A nanobody on the phosphocarrier protein HPr, substitution by substitution

The target is HPr from Bacillota, a small protein that relays phosphate groups during bacterial sugar uptake; the chain used here may be one domain of it.

Target sequence: MHTVRLESRYGAADGLTPPIAAKIAECASKYKAHLSIVAGGRMTQIESLISVLSMDLRRGLPLTIVAEGPDAEAAAEDMRKLIEG

The binder is a nanobody, a single antibody domain whose loops CDR1, CDR2 and CDR3 do much of the touching. Residues in both proteins are numbered straight along the chain shown, not by an antibody scheme.

Starting nanobody: DVQLQASGGGSVQAGGSLRLSCVASQNLSTKVAVGWYRQVPGSQRERVALIYEIYKFYAGSVEGRFTISRDNAKNSIYLQMNNLKPEDSAVYYCRAQYEPAYWGQGTQVTVSS

In silico complex, binder last:
């Protein structure tokens, strides 16, 4: 099992919206790795738009992207770019 | 443009209840996420509750005490706030997540011990 952790900050000025949450979920679905976000001491698995909306991602919020799987590096980097906007 | 009118704030003693209302100038699709946010001076607005389709989400600090609901026939979104605590004191804003998002004017909630 290969695990990657990337530190990041949420970039979108208007915070998390359903369209952005859908993009995050779609990004995660492209990879075999399982992705999660750690923010505010809570880890959330990225499984769907709904799971992403459970988070209060706001501009500047520090977070950690956690990817576990064979393509974890590519998954984490792609997610970081999307998160940072 | 969507206009949002928030109301229902006020002063209440700890343990009390308030119900906030937010009336939209037009019907909101269930595909438009609507939420309540709050802000104390010197801090960023924090999300208190969000409703999207049938799903409801709450900040941990208010779960079990606050309930978000919507009445599409009245273009209204509500926040029922029970068992209020002094730390719930803030200006409360409703928000509809279009692009760009629309915000209501704030309504002050003050909870005294």
């Amino acid at each position: 099992m290969h695990t990657v952790r990337l530190e990041s900050r949420y970039g979108a000025a208007d915070g998390l919206t359903p369209p952005i949450a859908a993009k995050i979920a779609e990004c995660a679905s492209k990879y075999k790795a399982h992705l999660s976000i750690v923010a505010g001491g809570r880890m959330t698995q990225i499984e769907s738009l709904i799971s992403v909306l459970s988070m209060d991602l706001r501009r500047g919020l520090p977070l950690t992207i956690v990817a576990e799987g064979p393509d974890a590096e590519a998954a984490a980097e792609d997610m970081r770019k999307l998160i940072e906007g | 443009d969507v206009q949002l009118q928030a109301s229902g704030g006020g002063s209440v003693q700890a343990g009390g209840s308030l119900r906030l209302s937010c009336v939209a100038s037009q019907n909101l699709s269930t595909k438009v996420a609507v939420g309540w946010y709050r802000q104390v001076p010197g801090s960023q607005r924090e999300r208190v509750a969000l409703i999207y389709e049938i799903y409801k989400f709450y900040a941990g600090s208010v779960e079990g005490r606050f309930t978000i609901s919507r009445d599409n026939a009245k273009n209204s979104i509500y926040l029922q706030m029970n068992n209020l605590k002094p730390e719930d004191s803030a200006v409360y804003y409703c928000r509809a997540q279009y692009e760009p998002a629309y915000w209501g004017q704030g309504t002050q909630v003050t909870v005294s011990s």

The starting design sits on a patch built from two helical stretches of the target (Pro18 and Pro19; Leu49 to Ser54) and the loops beside them. From CDR2, the binder's Tyr52, Tyr55 and Phe57 lie against the target's Ile50, with Tyr52 also reaching Pro18, Leu49 and Leu53, and Phe57 reaching Leu53 and Ser54. Ala33 in CDR1 rests on Pro18. In CDR3, Arg95 and Gln97 hydrogen-bond to the target's backbone at Asp14 and Leu16. The framework helps too: Gln44 hydrogen-bonds to Arg58, while Arg47 holds the backbone from Leu53 to Met55 and also meets Asp56. Structures and outcomes alike are computed: every change in binding below is a prediction, and none has been measured.

1. Begin in CDR3 with Q97M. The binder's Gln97 hydrogen-bonds to the backbone of the target's Leu16 and lies against Thr17 and Pro18. Suppose I'm tempted to drop Q97M from the panel: would that mean missing a better binder? Yes, keep it; it is predicted to bind better, and it becomes the running best. Met97 gives up the hydrogen bond and rests on Pro18 alone. Probably a flexible, nonpolar side chain suits the proline better than an amide does.

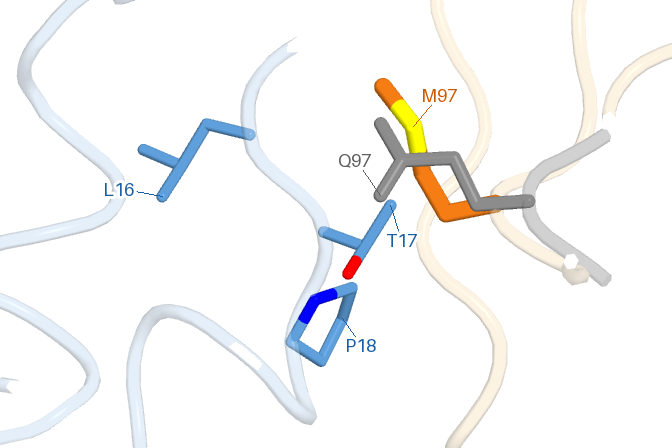
Q97M in close-up, with the old side chain gray, the new one orange, and the target's Leu16, Thr17 and Pro18 blue. Only one of the repeated predictions is pictured each time, with dashes for its possible hydrogen bonds; a bond that most other predictions lack is treated as absent in the text.

2. Now CDR2, and F57H. The binder's Phe57 nestles against Ile50, Leu53 and Ser54 of the target. How is the thermodynamic favourability of binding affected? It is predicted to go down, and by a large margin, so Phe57 stays. The model finds no trustworthy placement for His57, leaving no new contacts to describe. Histidine's smaller, more polar ring is probably a poorer partner for isoleucine and leucine.

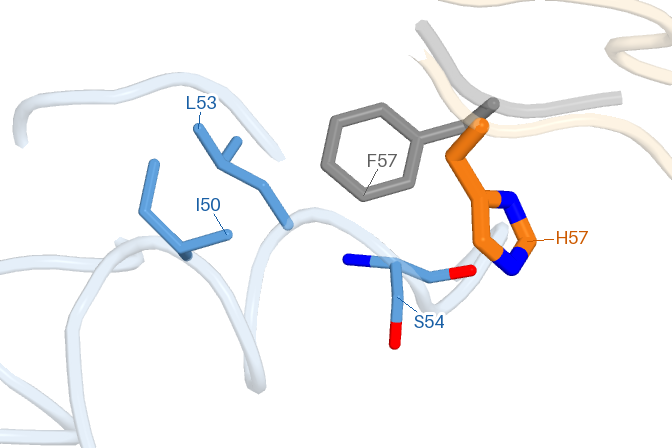
F57H beside the target's Ile50, Leu53 and Ser54.

3. Next come two substitutions together, T30R/P100D. Thr30, in CDR1, has no lasting contact with the target, and Pro100, in CDR3, only grazes Asp14. With respect to the target, is this variant predicted to be an improvement on the running best? Yes, a large one, and both substitutions are carried forward. Yet neither Arg30 nor Asp100 settles into a steady contact. The contacts therefore don't explain the gain, and nothing here shows how the two share it.

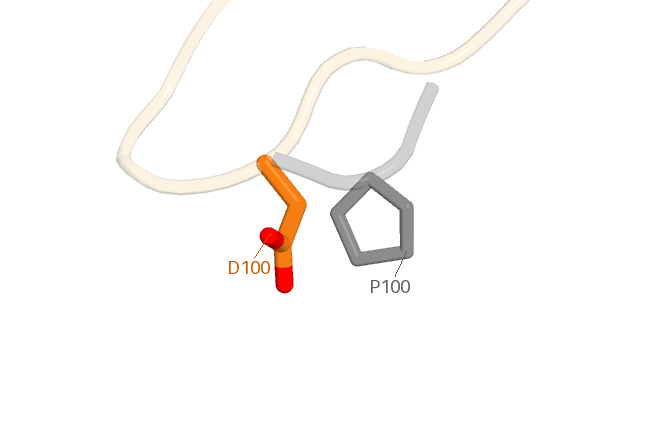
P100D, with the old binder laid onto the new pose; no target residue is close enough to be drawn.

4. Return to CDR2 for Y55N. Tyr55 of the binder lies on the target's Ile50. If the variant were made, would it lose grip on the target? Yes, its grip is expected to loosen, so Tyr55 is kept. Asn55 still touches Ile50, so the contact changes in quality rather than vanishing. Asparagine is smaller, polar and without a ring, and likely offers the isoleucine less nonpolar surface.

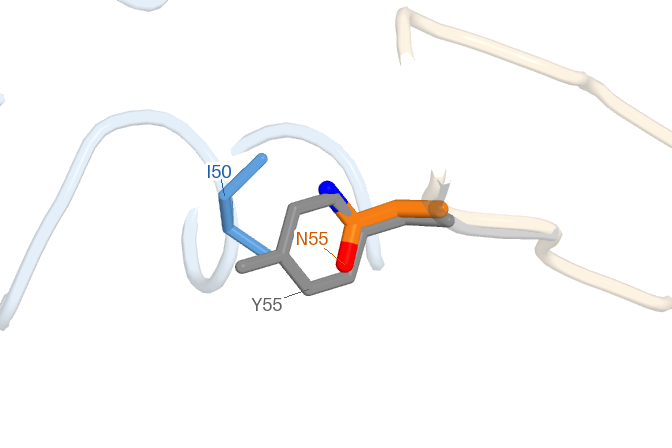
Y55N beside the target's Ile50.

5. In CDR3, consider R95Y/E99D. Arg95 hydrogen-bonds to the backbone of the target's Asp14; Glu99 has no steady contact. Is this predicted to be the better binder? No, it is predicted worse, and the running best stands. The whole pose shifts. Tyr95 now rests on Pro18, the binder's Tyr37 gains a hydrogen bond to the backbone of Leu16 and a contact with Thr17, and Gln44 moves against Ala13. In exchange, Gln44 loses its hydrogen bond to the backbone of Arg59, and Arg47 loses hydrogen bonds at Ser54 and Asp56. Those losses may outweigh the gains, though the pair can't be separated.

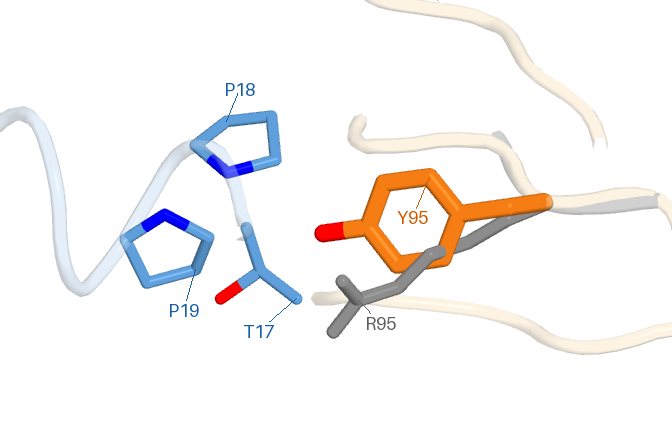
R95Y, with the old binder laid onto the new pose, near the target's Thr17, Pro18 and Pro19.

6. Here is R95Y again, with a different companion: R95Y/A101S. Arg95 still begins with its hydrogen bond to the backbone of Asp14, and Ala101, also in CDR3, has no steady contact. So if I introduce this pair, does binding go down? No, it is predicted to go up, and both substitutions join the running best. The pose shifts much as in trial 5, with the same losses at Gln44 and Arg47. Tyr95 now lies on both Thr17 and Pro18, Tyr37 adds Gly15 to its contacts with Leu16 and Thr17, and Ser101 brushes Pro19. The broader packing may help, but since R95Y fared worse beside E99D, Tyr95 can't take the credit alone.

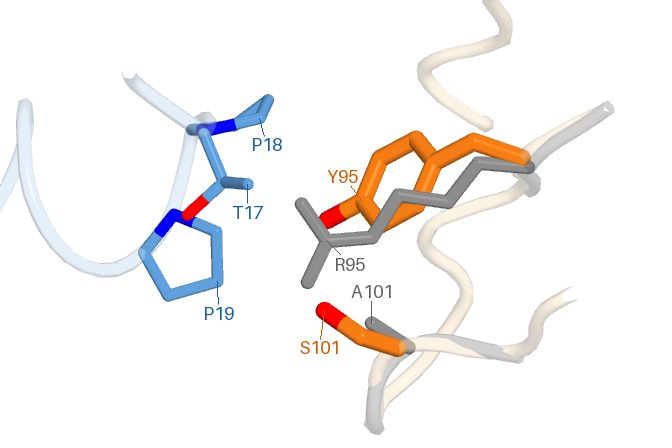
R95Y/A101S, with the old binder laid onto the new pose, near the target's Thr17, Pro18 and Pro19.

7. What about more bulk at that last position, with S101L? Ser101 makes only slight contact with the target's Pro19. If I'm tempted to drop S101L from the panel, would I miss a better binder? No, drop it; binding is predicted to decline sharply, and Ser101 remains. Leu101 has no dependable modelled position, so its contacts are unknown. Leucine is much larger than serine, and the space here may not accommodate it.

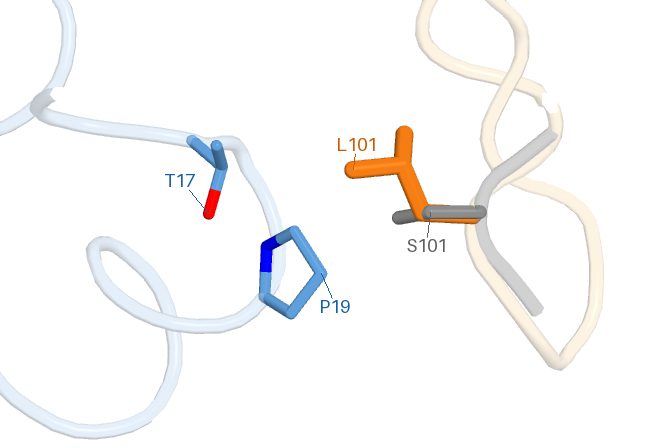
S101L near the target's Thr17 and Pro19.

8. In CDR2, try Y52Q. The binder's Tyr52 covers Leu49, Ile50 and Leu53 on the target. What happens to the favourability of binding? It is predicted to fall a long way, and Tyr52 is retained. The model can't place Gln52 with any certainty. Glutamine has no aromatic ring, and its polar amide is probably a weak substitute against three nonpolar side chains.

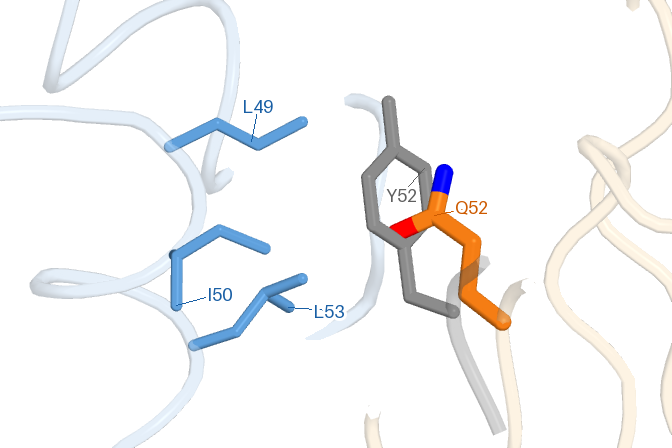
Y52Q, with the variant laid onto the earlier design's pose, near the target's Leu49, Ile50 and Leu53.

9. Two neighbors change at once in Y55V/F57W. Tyr55 touches the target's Ile50, while Phe57 touches Ile50, Leu53 and Ser54. Would you expect an improvement on the running best? No, the prediction is a long step backward, and the pair is set aside. Neither new side chain is positioned reliably. Valine is smaller than tyrosine and tryptophan larger than phenylalanine, so the fit may suffer at either place; the trial doesn't say which matters more.

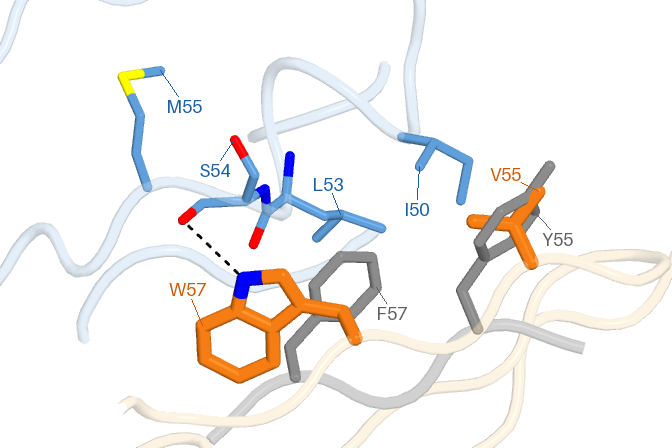
Y55V/F57W beside the target's Ile50, Leu53, Ser54 and Met55.

10. Consider L50P, at the CDR2 residue that lies against Pro18 and Leu53 of the target. Would this variant lose its grip? Yes, its grip is predicted to loosen greatly, so the binder keeps Leu50. No confident contacts can be given for Pro50. Proline is rigid and restricts the backbone, which may disturb the loop as well as remove leucine's side chain.

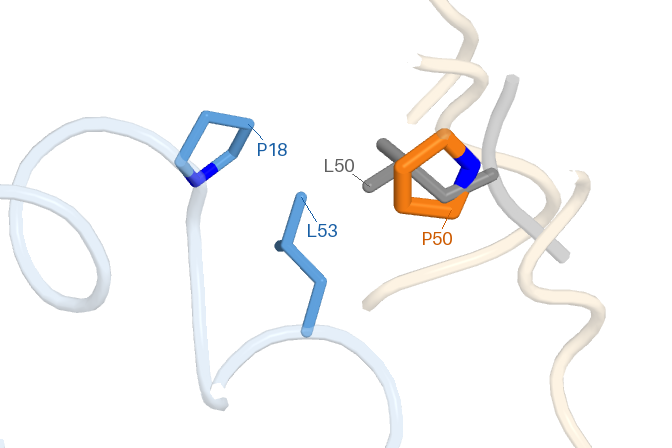
L50P near the target's Pro18 and Leu53.

11. Y52F/Y95L alters one tyrosine in CDR2 and one in CDR3. Tyr52 covers the target's Leu49, Ile50 and Leu53; Tyr95 lies on Thr17 and Pro18. Is this the better binder? No, it is predicted worse, and both tyrosines stay. Phe52 keeps all three of its partners, but Leu95 keeps only Pro18. Met97 picks up Pro18, while Tyr37 loses Gly15 and the framework's Trp103 loses Asp14. The thinner contact around the target's loop may contribute, with the two substitutions' shares unresolved.

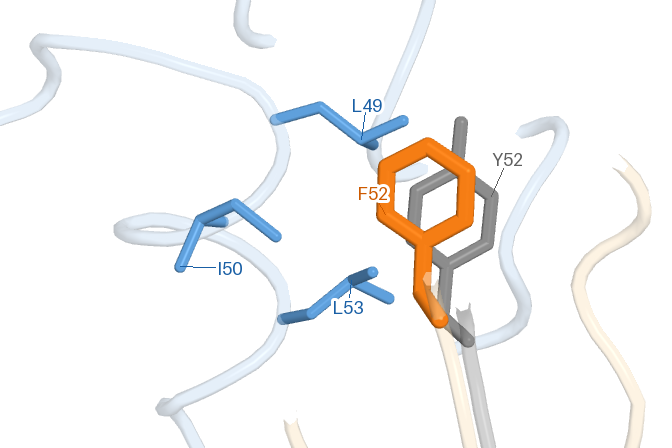
Y52F near the target's Leu49, Ile50 and Leu53.

12. L50V is a gentler change, from one nonpolar side chain to another. Leu50 rests on the target's Pro18 and Leu53. Does binding go down? Yes, it is predicted to drop steeply, and Leu50 is kept. Val50 only skims Pro18 and no longer meets Leu53. Gln44 gains Ala13 and Gly60 gains a backbone hydrogen bond to Asp56, but Tyr37, Tyr95 and Trp103 lose Gly15, Thr17 and Asp14 respectively. Valine is shorter than leucine, and probably falls short of the target here.

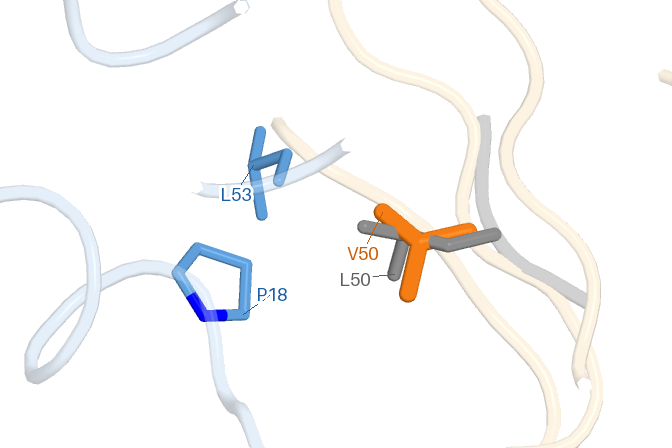
L50V near the target's Pro18 and Leu53.

13. Y55E/F57A revisits the two CDR2 aromatics that meet Ile50, the second of which also touches Leu53 and Ser54. Would leaving this pair off the panel cost us a better binder? No, leave it off; predicted binding declines heavily, and the running best is unchanged. The modelled placement of both residues is too uncertain to read. A charged glutamate and a tiny alanine likely offer little to a nonpolar surface, though their effects can't be told apart.

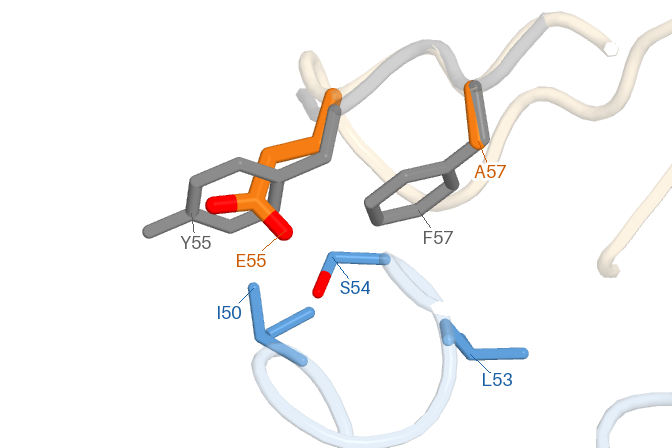
Y55E/F57A, with the variant laid onto the earlier design's pose, near the target's Ile50, Leu53 and Ser54.

14. L50M/S101F pairs a CDR2 change with one in CDR3. Leu50 touches the target's Pro18 and Leu53, and Ser101 grazes Pro19. Which way does the favourability of binding move? Down, by a large predicted margin, so neither substitution is adopted. Met50 keeps Leu53 but loses Pro18, while Phe101 covers Pro18 and Pro19. Gln44 regains a hydrogen bond to the backbone of Arg59, but Tyr37 loses Gly15, Arg45 its backbone hydrogen bond with Gly15, and Tyr95 its contact with Thr17. Bulky Phe101 may be crowding its neighbors, but the pair leaves that open.

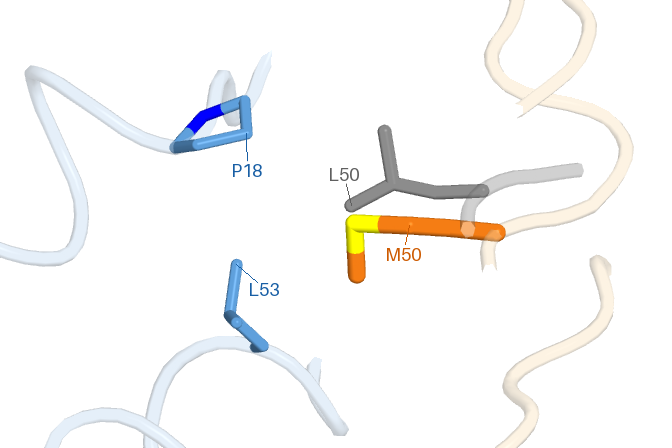
L50M near the target's Pro18 and Leu53.

15. Y52F now stands alone, removing only a hydroxyl from the tyrosine that covers Leu49, Ile50 and Leu53. Is it predicted to improve on the running best? No, it is a step backward, and Tyr52 stays. Phe52 keeps all three contacts. Elsewhere, Gln44 gains Ala13, Glu46 gains Arg58 and Gly60 gains a backbone hydrogen bond to Asp56, while Tyr37 loses Gly15 and Tyr95 loses Thr17. The hydroxyl seems to matter, but the contacts don't show how.

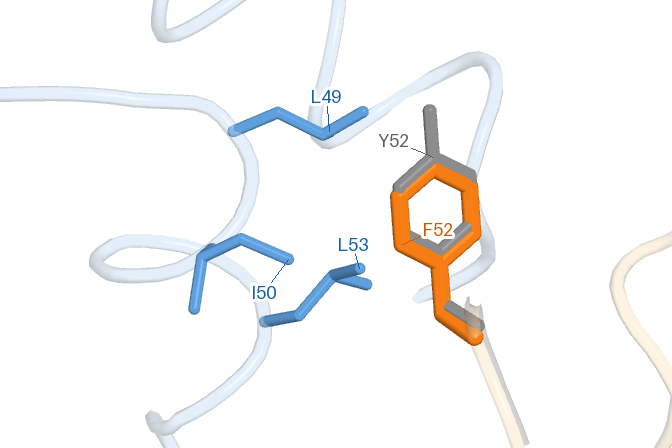
Y52F, as a single substitution, near the target's Leu49, Ile50 and Leu53.

16. Finally for CDR3, Y95R/M97Q puts back the starting residues at two positions. Tyr95 lies on the target's Thr17 and Pro18, and Met97 on Pro19. Would the variant hold on less well? Yes, its grip is predicted to loosen greatly, and the running best keeps Tyr95 and Met97. The pose shifts: Arg95 recovers its hydrogen bond to the backbone of Asp14, Gln97 lies on Thr17 and Pro18, and Arg47 regains Asp56. Tyr37, however, loses Gly15, Leu16 and Thr17. Two more polar side chains probably suit the prolines less well, though the trial doesn't divide the loss between them.

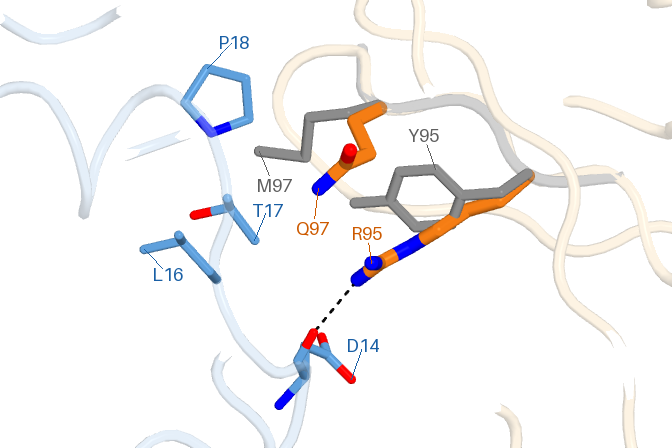
Y95R/M97Q, with the old binder laid onto the new pose, near the target's Asp14, Leu16, Thr17 and Pro18.

The overall best is therefore the design reached in trial 6, carrying T30R, R95Y, Q97M, P100D and A101S. It is predicted to bind far better than the starting nanobody.

Best design: DVQLQASGGGSVQAGGSLRLSCVASQNLSRKVAVGWYRQVPGSQRERVALIYEIYKFYAGSVEGRFTISRDNAKNSIYLQMNNLKPEDSAVYYCYAMYEDSYWGQGTQVTVSS

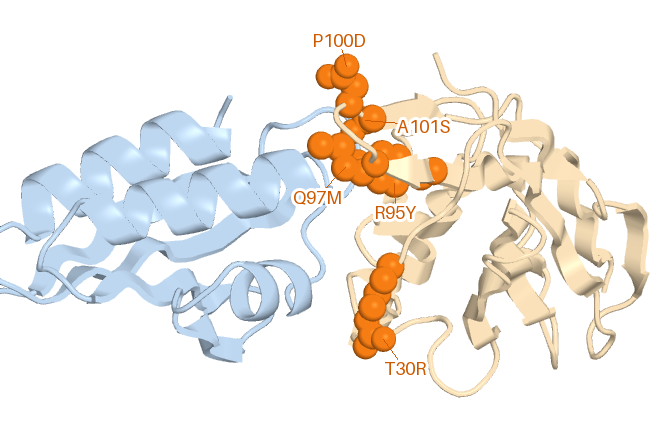
The whole complex, with the target pale blue, the binder pale orange, and the side chains that differ from the start shown as orange spheres.

What does this target want from a binder? Across its helical surface, the predictions favor nonpolar and aromatic side chains of quite particular shape. Position 50 wants leucine: valine and proline each cost a great deal, and methionine failed in company with S101F. Position 52 wants tyrosine, since even phenylalanine is predicted worse and glutamine far worse. Position 55 favors tyrosine over asparagine, and position 57 phenylalanine over histidine; the other replacements there were tried only in pairs, all predicted far worse.

Near Pro18 and Pro19, methionine is favored over glutamine at position 97. Tyrosine at 95 belongs to the best design, but its benefit appears to depend on its companions. Position 101 favors a small residue: leucine is strongly disfavored, and phenylalanine did badly beside L50M. Arg30 and Asp100 are worth keeping together, for reasons the contacts don't reveal.

Around the target's loops, the modelled framework supplies polar anchors: Arg45 forms a salt bridge with Asp14, Tyr37 hydrogen-bonds to the backbone of Leu16, and Arg47 does so at Leu53 and Met55. None of these three was varied, so their importance is untested even in the model. What the predictions advise against is polar replacement of the CDR2 aromatics, trimming Leu50, and bulk at position 101. They also warn that keeping a contact, as Phe52 does, is no guarantee of keeping the predicted affinity.